The target was the protein component of bacterial ribonuclease P, the enzyme that trims the 5′ ends of precursor tRNAs. Its binding site comprised a helix, neighbouring strands and arginine-bearing loops, and the binder was a 64-residue minibinder with three helices.

Target sequence: MSPAAGKPPVPGSRHTLPKSERIRRRSEFSALFESGRRIHTGSLTVILGRNPSGTRRLGLVVGRRVAKTAVRRNRMKRLLREFFRLNKHRLPASQDILIVARKDFSSMKCQDLCGELEKALAGRMKA

Starting binder: EEPRFWTRLFQAARDSYQRLRKRGFSPDEVMRILRAIFSRYFGPKYRDLIDMIFALLEELFEQE

Modelled complex:
């Protein structure tokens, strides 16, 4: 049994992002959307910017037109959070990343979604 | 810094959203009205950008 597999969820657990790693304020979302570097993929638009906090932060936008049910939207957000959690150390310090869903990828295999993100972030993440 | 079309379009959509909300329209009404107007005015060439802008507006103003 792998210690990393099947870990139970707890408040503030490894499956949620701490407050310091989330883009939370409307003004921060707006600024990043307005002036961030944009990278388009088939399933996603990735928007990159710097922040003053010295941490890596994630923002997620999954609209109702992309996925009709909250269950699907929450799964899409969960997949993106997992990618960030596992790969955030590979990003520059003080990096904001906003990910906007373009398609319903709730049924996409994790490796395919991760591959799409790896391609989008090529040259911007450590190997 | 020179604003890009994307930035100006987002600012117009956001400002219009807030203006209609001030006039008493519900969030769902405002989203329907503005999406229709922006889609008609800018046409199918900008559909992906319009969808992204209105998804962001949903995230910013309708998650209550």
């Amino acid at each position: 049994m792998s210690p990393a597999a099947g870990k139970p969820p707890v408040p503030g657990s490894r499956h949620t992002l701490p407050k310091s790693e989330r883009i939370r304020r409307r003004s921060e979302f707006s600024a990043l959307f307005e002036s961030g570097r944009r990278i388009h993929t088939g399933s996603l638009t990735v928007i990159l910017g710097r922040n003053p906090s010295g941490t890596r932060r994630l923002g997620l936008v999954v609209g109702r037109r992309v996925a009709k049910t909250a269950v699907r939207r929450n799964r899409m957000k969960r997949l993106l959070r997992e990618f960030f959690r596992l790969n955030k150390h590979r990003l520059p310090a003080s990096q904001d990343i906003l990910i906007v869903a373009r398609k319903d990828f709730s049924s996409m295999k994790c490796q395919d979604l991760c591959g799409e993100l790896e391609k989008a972030l090529a040259g911007r993440m450590k190997a | 810094e020179e604003p890009r079309f994307w930035t100006r379009l987002f600012q117009a959509a956001r400002d219009s959203y807030q203006r209609l909300r001030k006039r008493g329209f519900s969030p769902d009404e405002v989203m329907r009205i503005l999406r229709a107007i922006f889609s008609r005015y800018f046409g199918p060439k900008y559909r992906d950008l319009i969808d992204m802008i209105f998804a962001l507006l949903e995230e910013l103003f309708e998650q209550e």

All structures and binding outcomes here were computed, and none was tested by experiment.

In the starting model, the binder's first helix laid W6, T7, F10 and R14 along the target's helix near F33 and E34, with W6 reaching the strand residues R38 and H40. The binder's third helix brought M52, I53, L56 and L60 to a hydrophobic surface around the target's F29 and F33, while acidic side chains paired with basic ones at the rim. Each design was built from, and compared with, the best so far, called the current lead. Substitutions always refer to the binder.

With T7→V introduced, predicted affinity fell. Threonine had both touched the target's E34 and hydrogen-bonded to its backbone. Valine, similar in shape but with a methyl in place of the hydroxyl, kept only the touch. The binder's W6 also lost its hydrogen bond to the backbone of target F33, and a new bond from binder Q11 to E34 apparently did not compensate. The hydroxyl seemed to help seat the first helix.

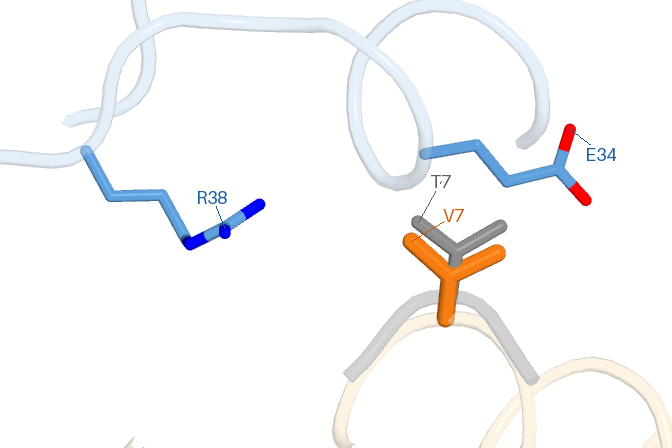
T7→V beside target E34 and R38, with the old side chain in gray, the new one in orange and target residues in blue. These views use one predicted model apiece and draw its polar contacts as dashes; some don't hold up in repeat predictions, and the text doesn't count them.

Incorporating K22→A did not appreciably alter predicted affinity. Neither side chain at this first-helix position made a lasting contact with the target, so there was presumably little to lose. The starting binder remained the current lead.

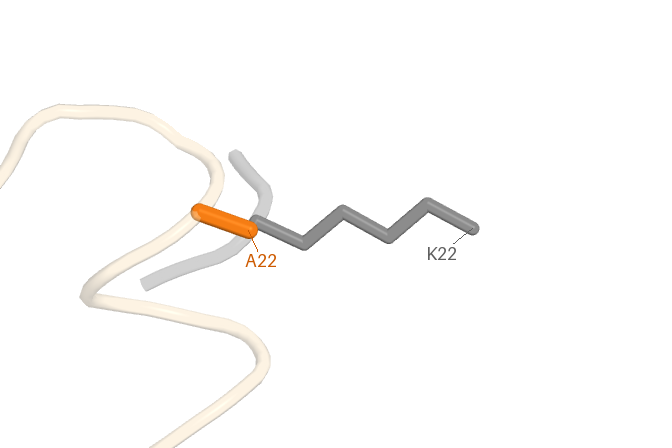
K22→A, with no target residue near enough to be drawn.

The prediction for R35→Q together with E58→Q was weaker binding. In the second helix, glutamine replaced a like-charge encounter with target R65 by a hydrogen bond. In the third, E58 had formed a salt bridge with target R64 and a hydrogen bond to its backbone, and Q58 lost both while still touching it. Those losses may have outweighed the relief at position 35, but neither substitution was tested alone.

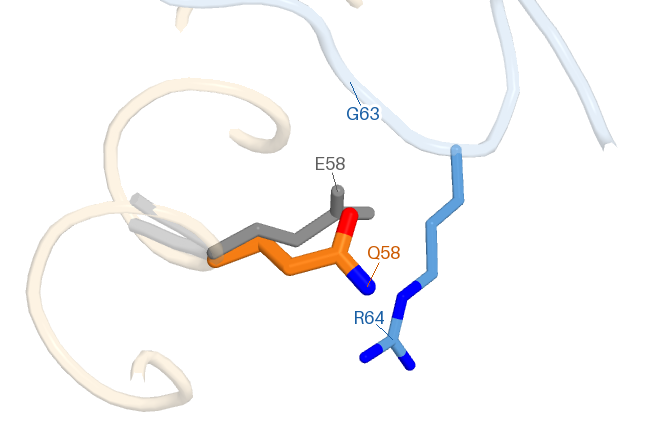
E58→Q near target G63 and R64.

Given P3→D, the binder was expected to bind better. Proline, near the start of the first helix, had made no persistent contact, whereas aspartate formed a salt bridge with target R38. The substitution both added a charge and removed a ring that constrains the backbone, and either could have helped. This design became the current lead.

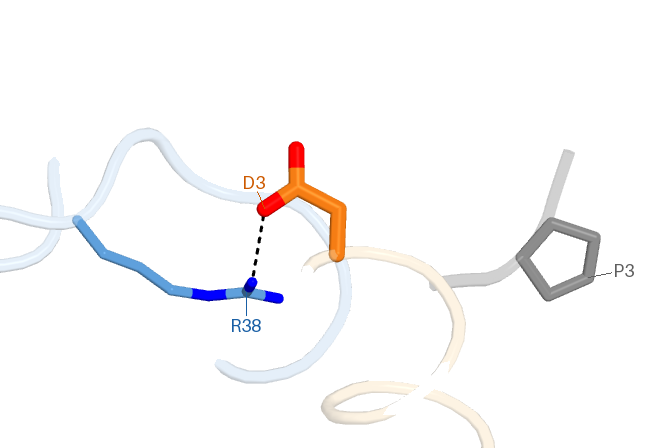
P3→D near target R38, with the old binder laid onto the new pose.

With L56→M introduced, modelled affinity rose. Like leucine, methionine rested against the target's F29 and F33, but its longer, unbranched chain may have fitted those rings more comfortably. Other contacts changed too: the binder's W6 reached target I47, and its T7 and R14 gained hydrogen bonds to R38 and S30. Meanwhile, binder D28 lost its salt bridge to target R64, and binder M52 left F33 and T45. The benefit may thus have come from a resettling of the whole interface. M56 joined D3 in the current lead.

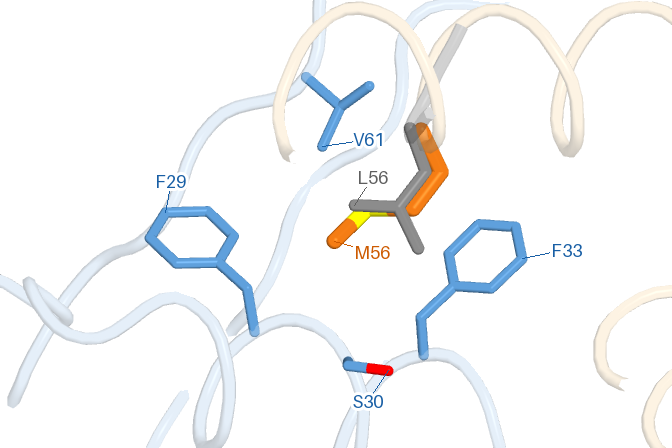
L56→M among target F29, S30, F33 and V61.

Incorporating F25→Y left computed affinity about the same. The added hydroxyl sat in the loop between the binder's first two helices, where neither ring engaged the target. The current lead kept F25.

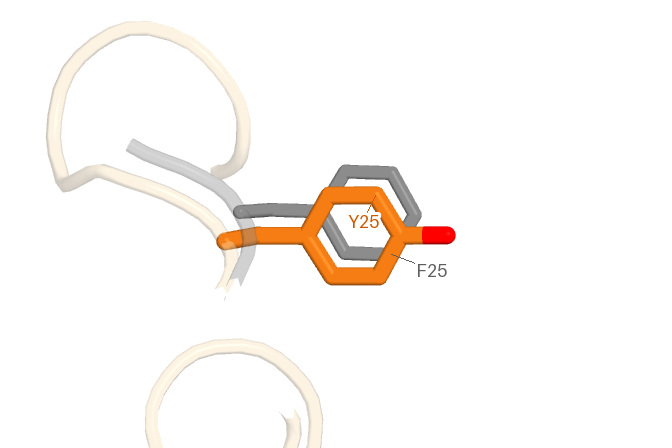
F25→Y, with no target residue within drawing range.

The prediction for E64→R was essentially unchanged binding. The binder's terminal glutamate had only grazed the target's R64, and the arginine found no regular partner. Even a charge reversal seemed to matter little at so loosely engaged a position, and it was not carried forward.

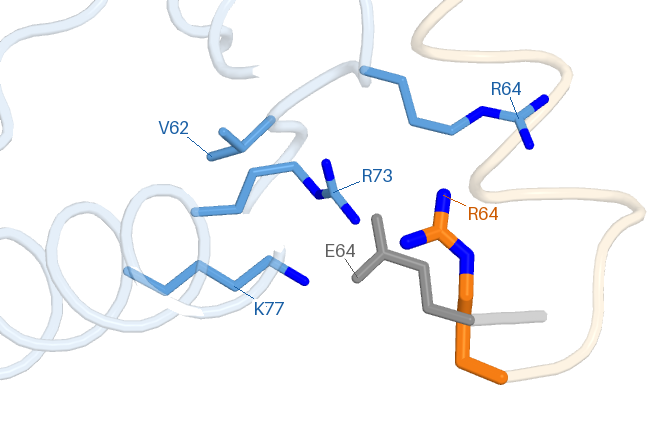
E64→R near target V62, R64, R73 and K77.

Given W6→T and I53→A, the binder was expected to bind far worse. Tryptophan had spanned the target's F33, R38, H40, T45 and I47 and hydrogen-bonded to the backbone of F33, whereas threonine reached only F33 and R38. Alanine lost the contact that isoleucine had made with F33. The binder's M52 picked up F33 and T45, but its R14 and L60 lost hold of S30. Shrinking two side chains around the same target ring probably left the core underfilled, although their shares of the loss could not be separated.

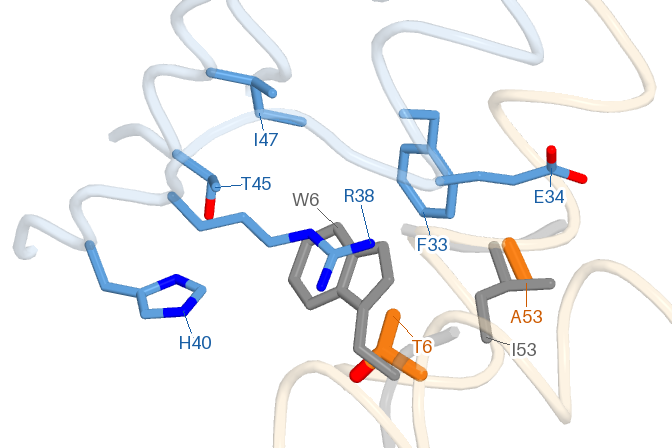
W6→T and I53→A with target F33, E34, R38, H40, T45 and I47.

With T7→H introduced, predicted affinity dropped. In the current lead, threonine hydrogen-bonded to both the backbone of target E34 and R38. Histidine still touched E34 but made neither bond, and the binder's W6 gained contact with E34 while losing I47. Since histidine can form hydrogen bonds, polarity alone was apparently insufficient: the position seemed to need a small, precisely placed hydroxyl.

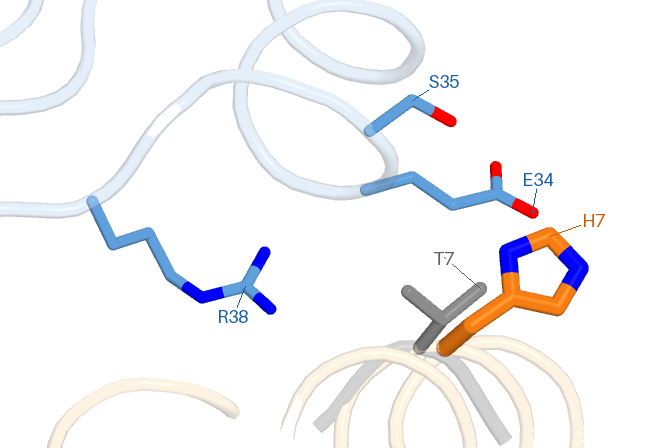
T7→H beside target E34, S35 and R38.

Incorporating D3→G made no clear difference to modelled affinity. Glycine gave up the salt bridge to target R38 and a hydrogen bond to H40, but kept a backbone hydrogen bond to R38, while binder M52 gained contact with R102. The earlier improvement at position 3 may therefore have owed more to replacing proline, and permitting that backbone bond, than to adding charge. The current lead retained D3.

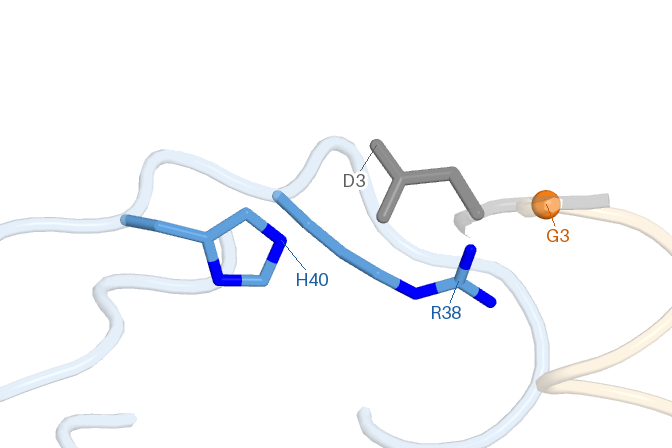
D3→G near target R38 and H40.

The prediction for P27→F together with E59→N was stronger binding. Position 27, in the second helix, stayed clear of the target with either residue. In the third helix, E59 had only brushed the target's F29, L60 and V61, whereas asparagine settled against F29 and V61. The binder's M56 also reached target L98, and its E64 formed a salt bridge with R26. A shorter, neutral side chain plausibly suited this hydrophobic patch better, but an indirect effect of replacing the proline could not be excluded. Both substitutions entered the current lead.

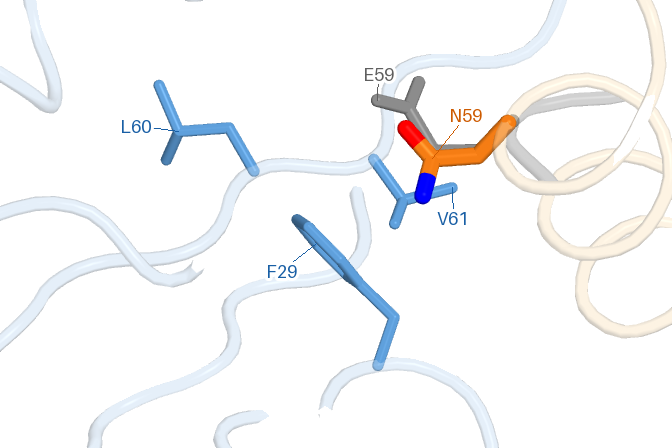
E59→N beside target F29, L60 and V61.

Given D48→E, the binder was expected to bind much as before. Both acids formed a salt bridge from the third helix to target R102, whose flexible side chain could presumably accommodate the extra methylene. Binder E64 lost some contact with R26 at no evident cost, and the current lead stood.

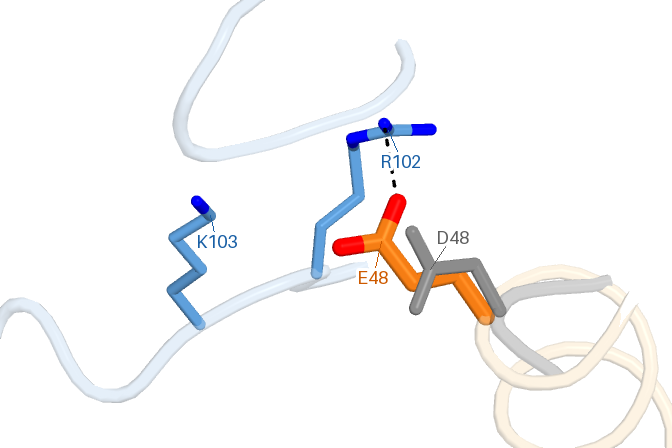
D48→E near target R102 and K103.

With E64→D introduced, computed affinity held steady. The shorter acid preserved the salt bridge to target R26, though it no longer lay against that side chain. As with the earlier arginine, the binder's terminus appeared tolerant, and E64 stayed.

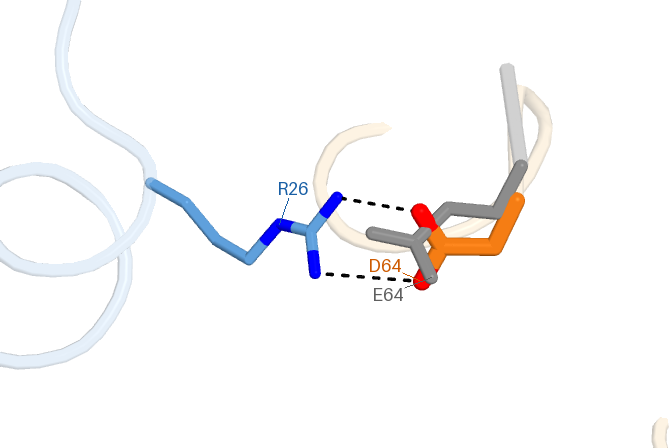
E64→D near target R26.

Incorporating F10→Q and N59→W sharply reduced predicted affinity. Phenylalanine had covered the target's S30, F33 and E34, while glutamine touched only E34. Tryptophan kept asparagine's contacts with F29 and V61 and added R26, but the binder shifted on the target, its W6 losing H40 and its Q11 losing E34. Removing an aromatic ring from the core, crowding position 59, or both could have been responsible. Touching more target residues at one position did not ensure a better fit overall.

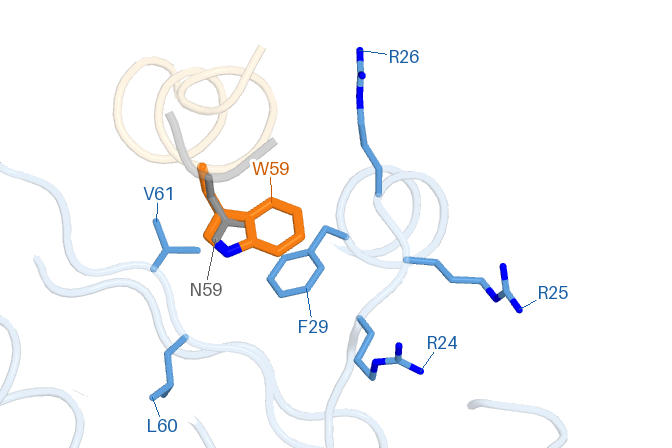
N59→W with target R24, R25, R26, F29, L60 and V61.

The prediction for E2→N together with E62→K was little change in binding. Position 2 remained out of contact. In the binder's tail, lysine replaced a salt bridge to target R64 with a nearby like charge, but binder E58 took up a salt bridge to that same arginine, and binder M52 regained F33. A neighbouring acid may thus have covered the loss. Neither substitution was kept.

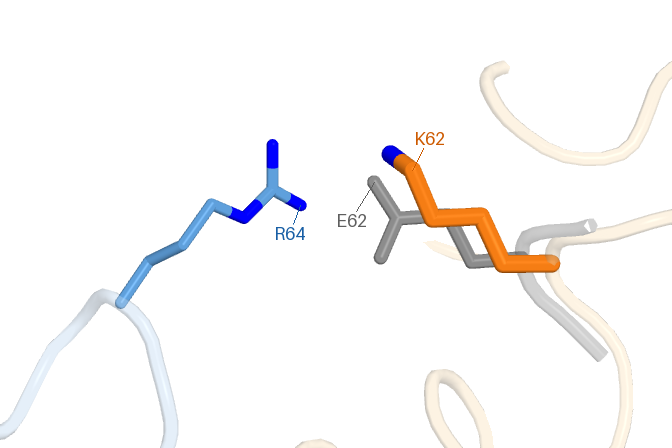
E62→K near target R64.

Given T7→V and D48→E, the binder was expected to bind less well. E48 maintained the salt bridge to target R102, but valine, though touching E34, lacked threonine's hydrogen bonds to the E34 backbone and R38. The binder's Q11 also lost some contact with E34, and its R14 and L60 lost S30. Because D48→E alone had been neutral in this same lead, and valine had been unfavorable before, T7→V was the likely cause.

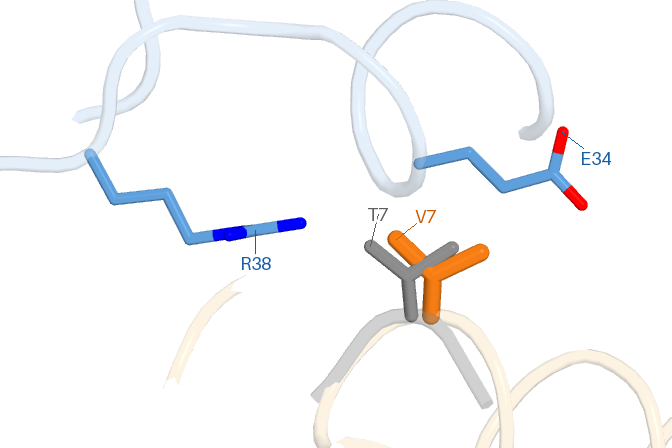
T7→V beside target E34 and R38.

The best design overall carried P3→D, P27→F, L56→M and E59→N. It was predicted to bind far better than the starting binder, with a confidently modelled interface.

Final binder: EEDRFWTRLFQAARDSYQRLRKRGFSFDEVMRILRAIFSRYFGPKYRDLIDMIFAMLENLFEQE

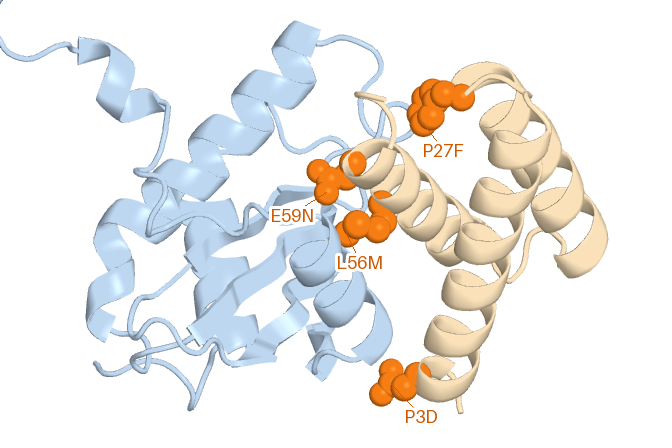
The final complex, with the target in pale blue, the binder in pale orange and the side chains that differ from the start as orange spheres.

For this target, the predictions favored a well-filled hydrophobic core around its F29 and F33. The binder supplied this with aromatic W6 and F10, aliphatic I53 and flexible M56, the last being the only one whose contribution was tested by a single substitution. Beside the core, they favored threonine at binder position 7, hydrogen-bonded to target E34 and R38, and a residue other than proline at position 3, where aspartate and glycine served about equally. Compact, neutral asparagine appeared to suit position 59, against target F29 and V61, although it was never introduced alone.

At the rim, the binder's D48, E62 and E64 complemented the target's R102, R64 and R26, but the acids' exact length, and sometimes even their charge, mattered little in the models. Binder positions 2, 22 and 25 tolerated the changes tried. The predictions argued against replacing T7 and, on the evidence of paired substitutions, against shrinking core side chains, placing a bulky ring at position 59, or neutralizing E58 together with R35.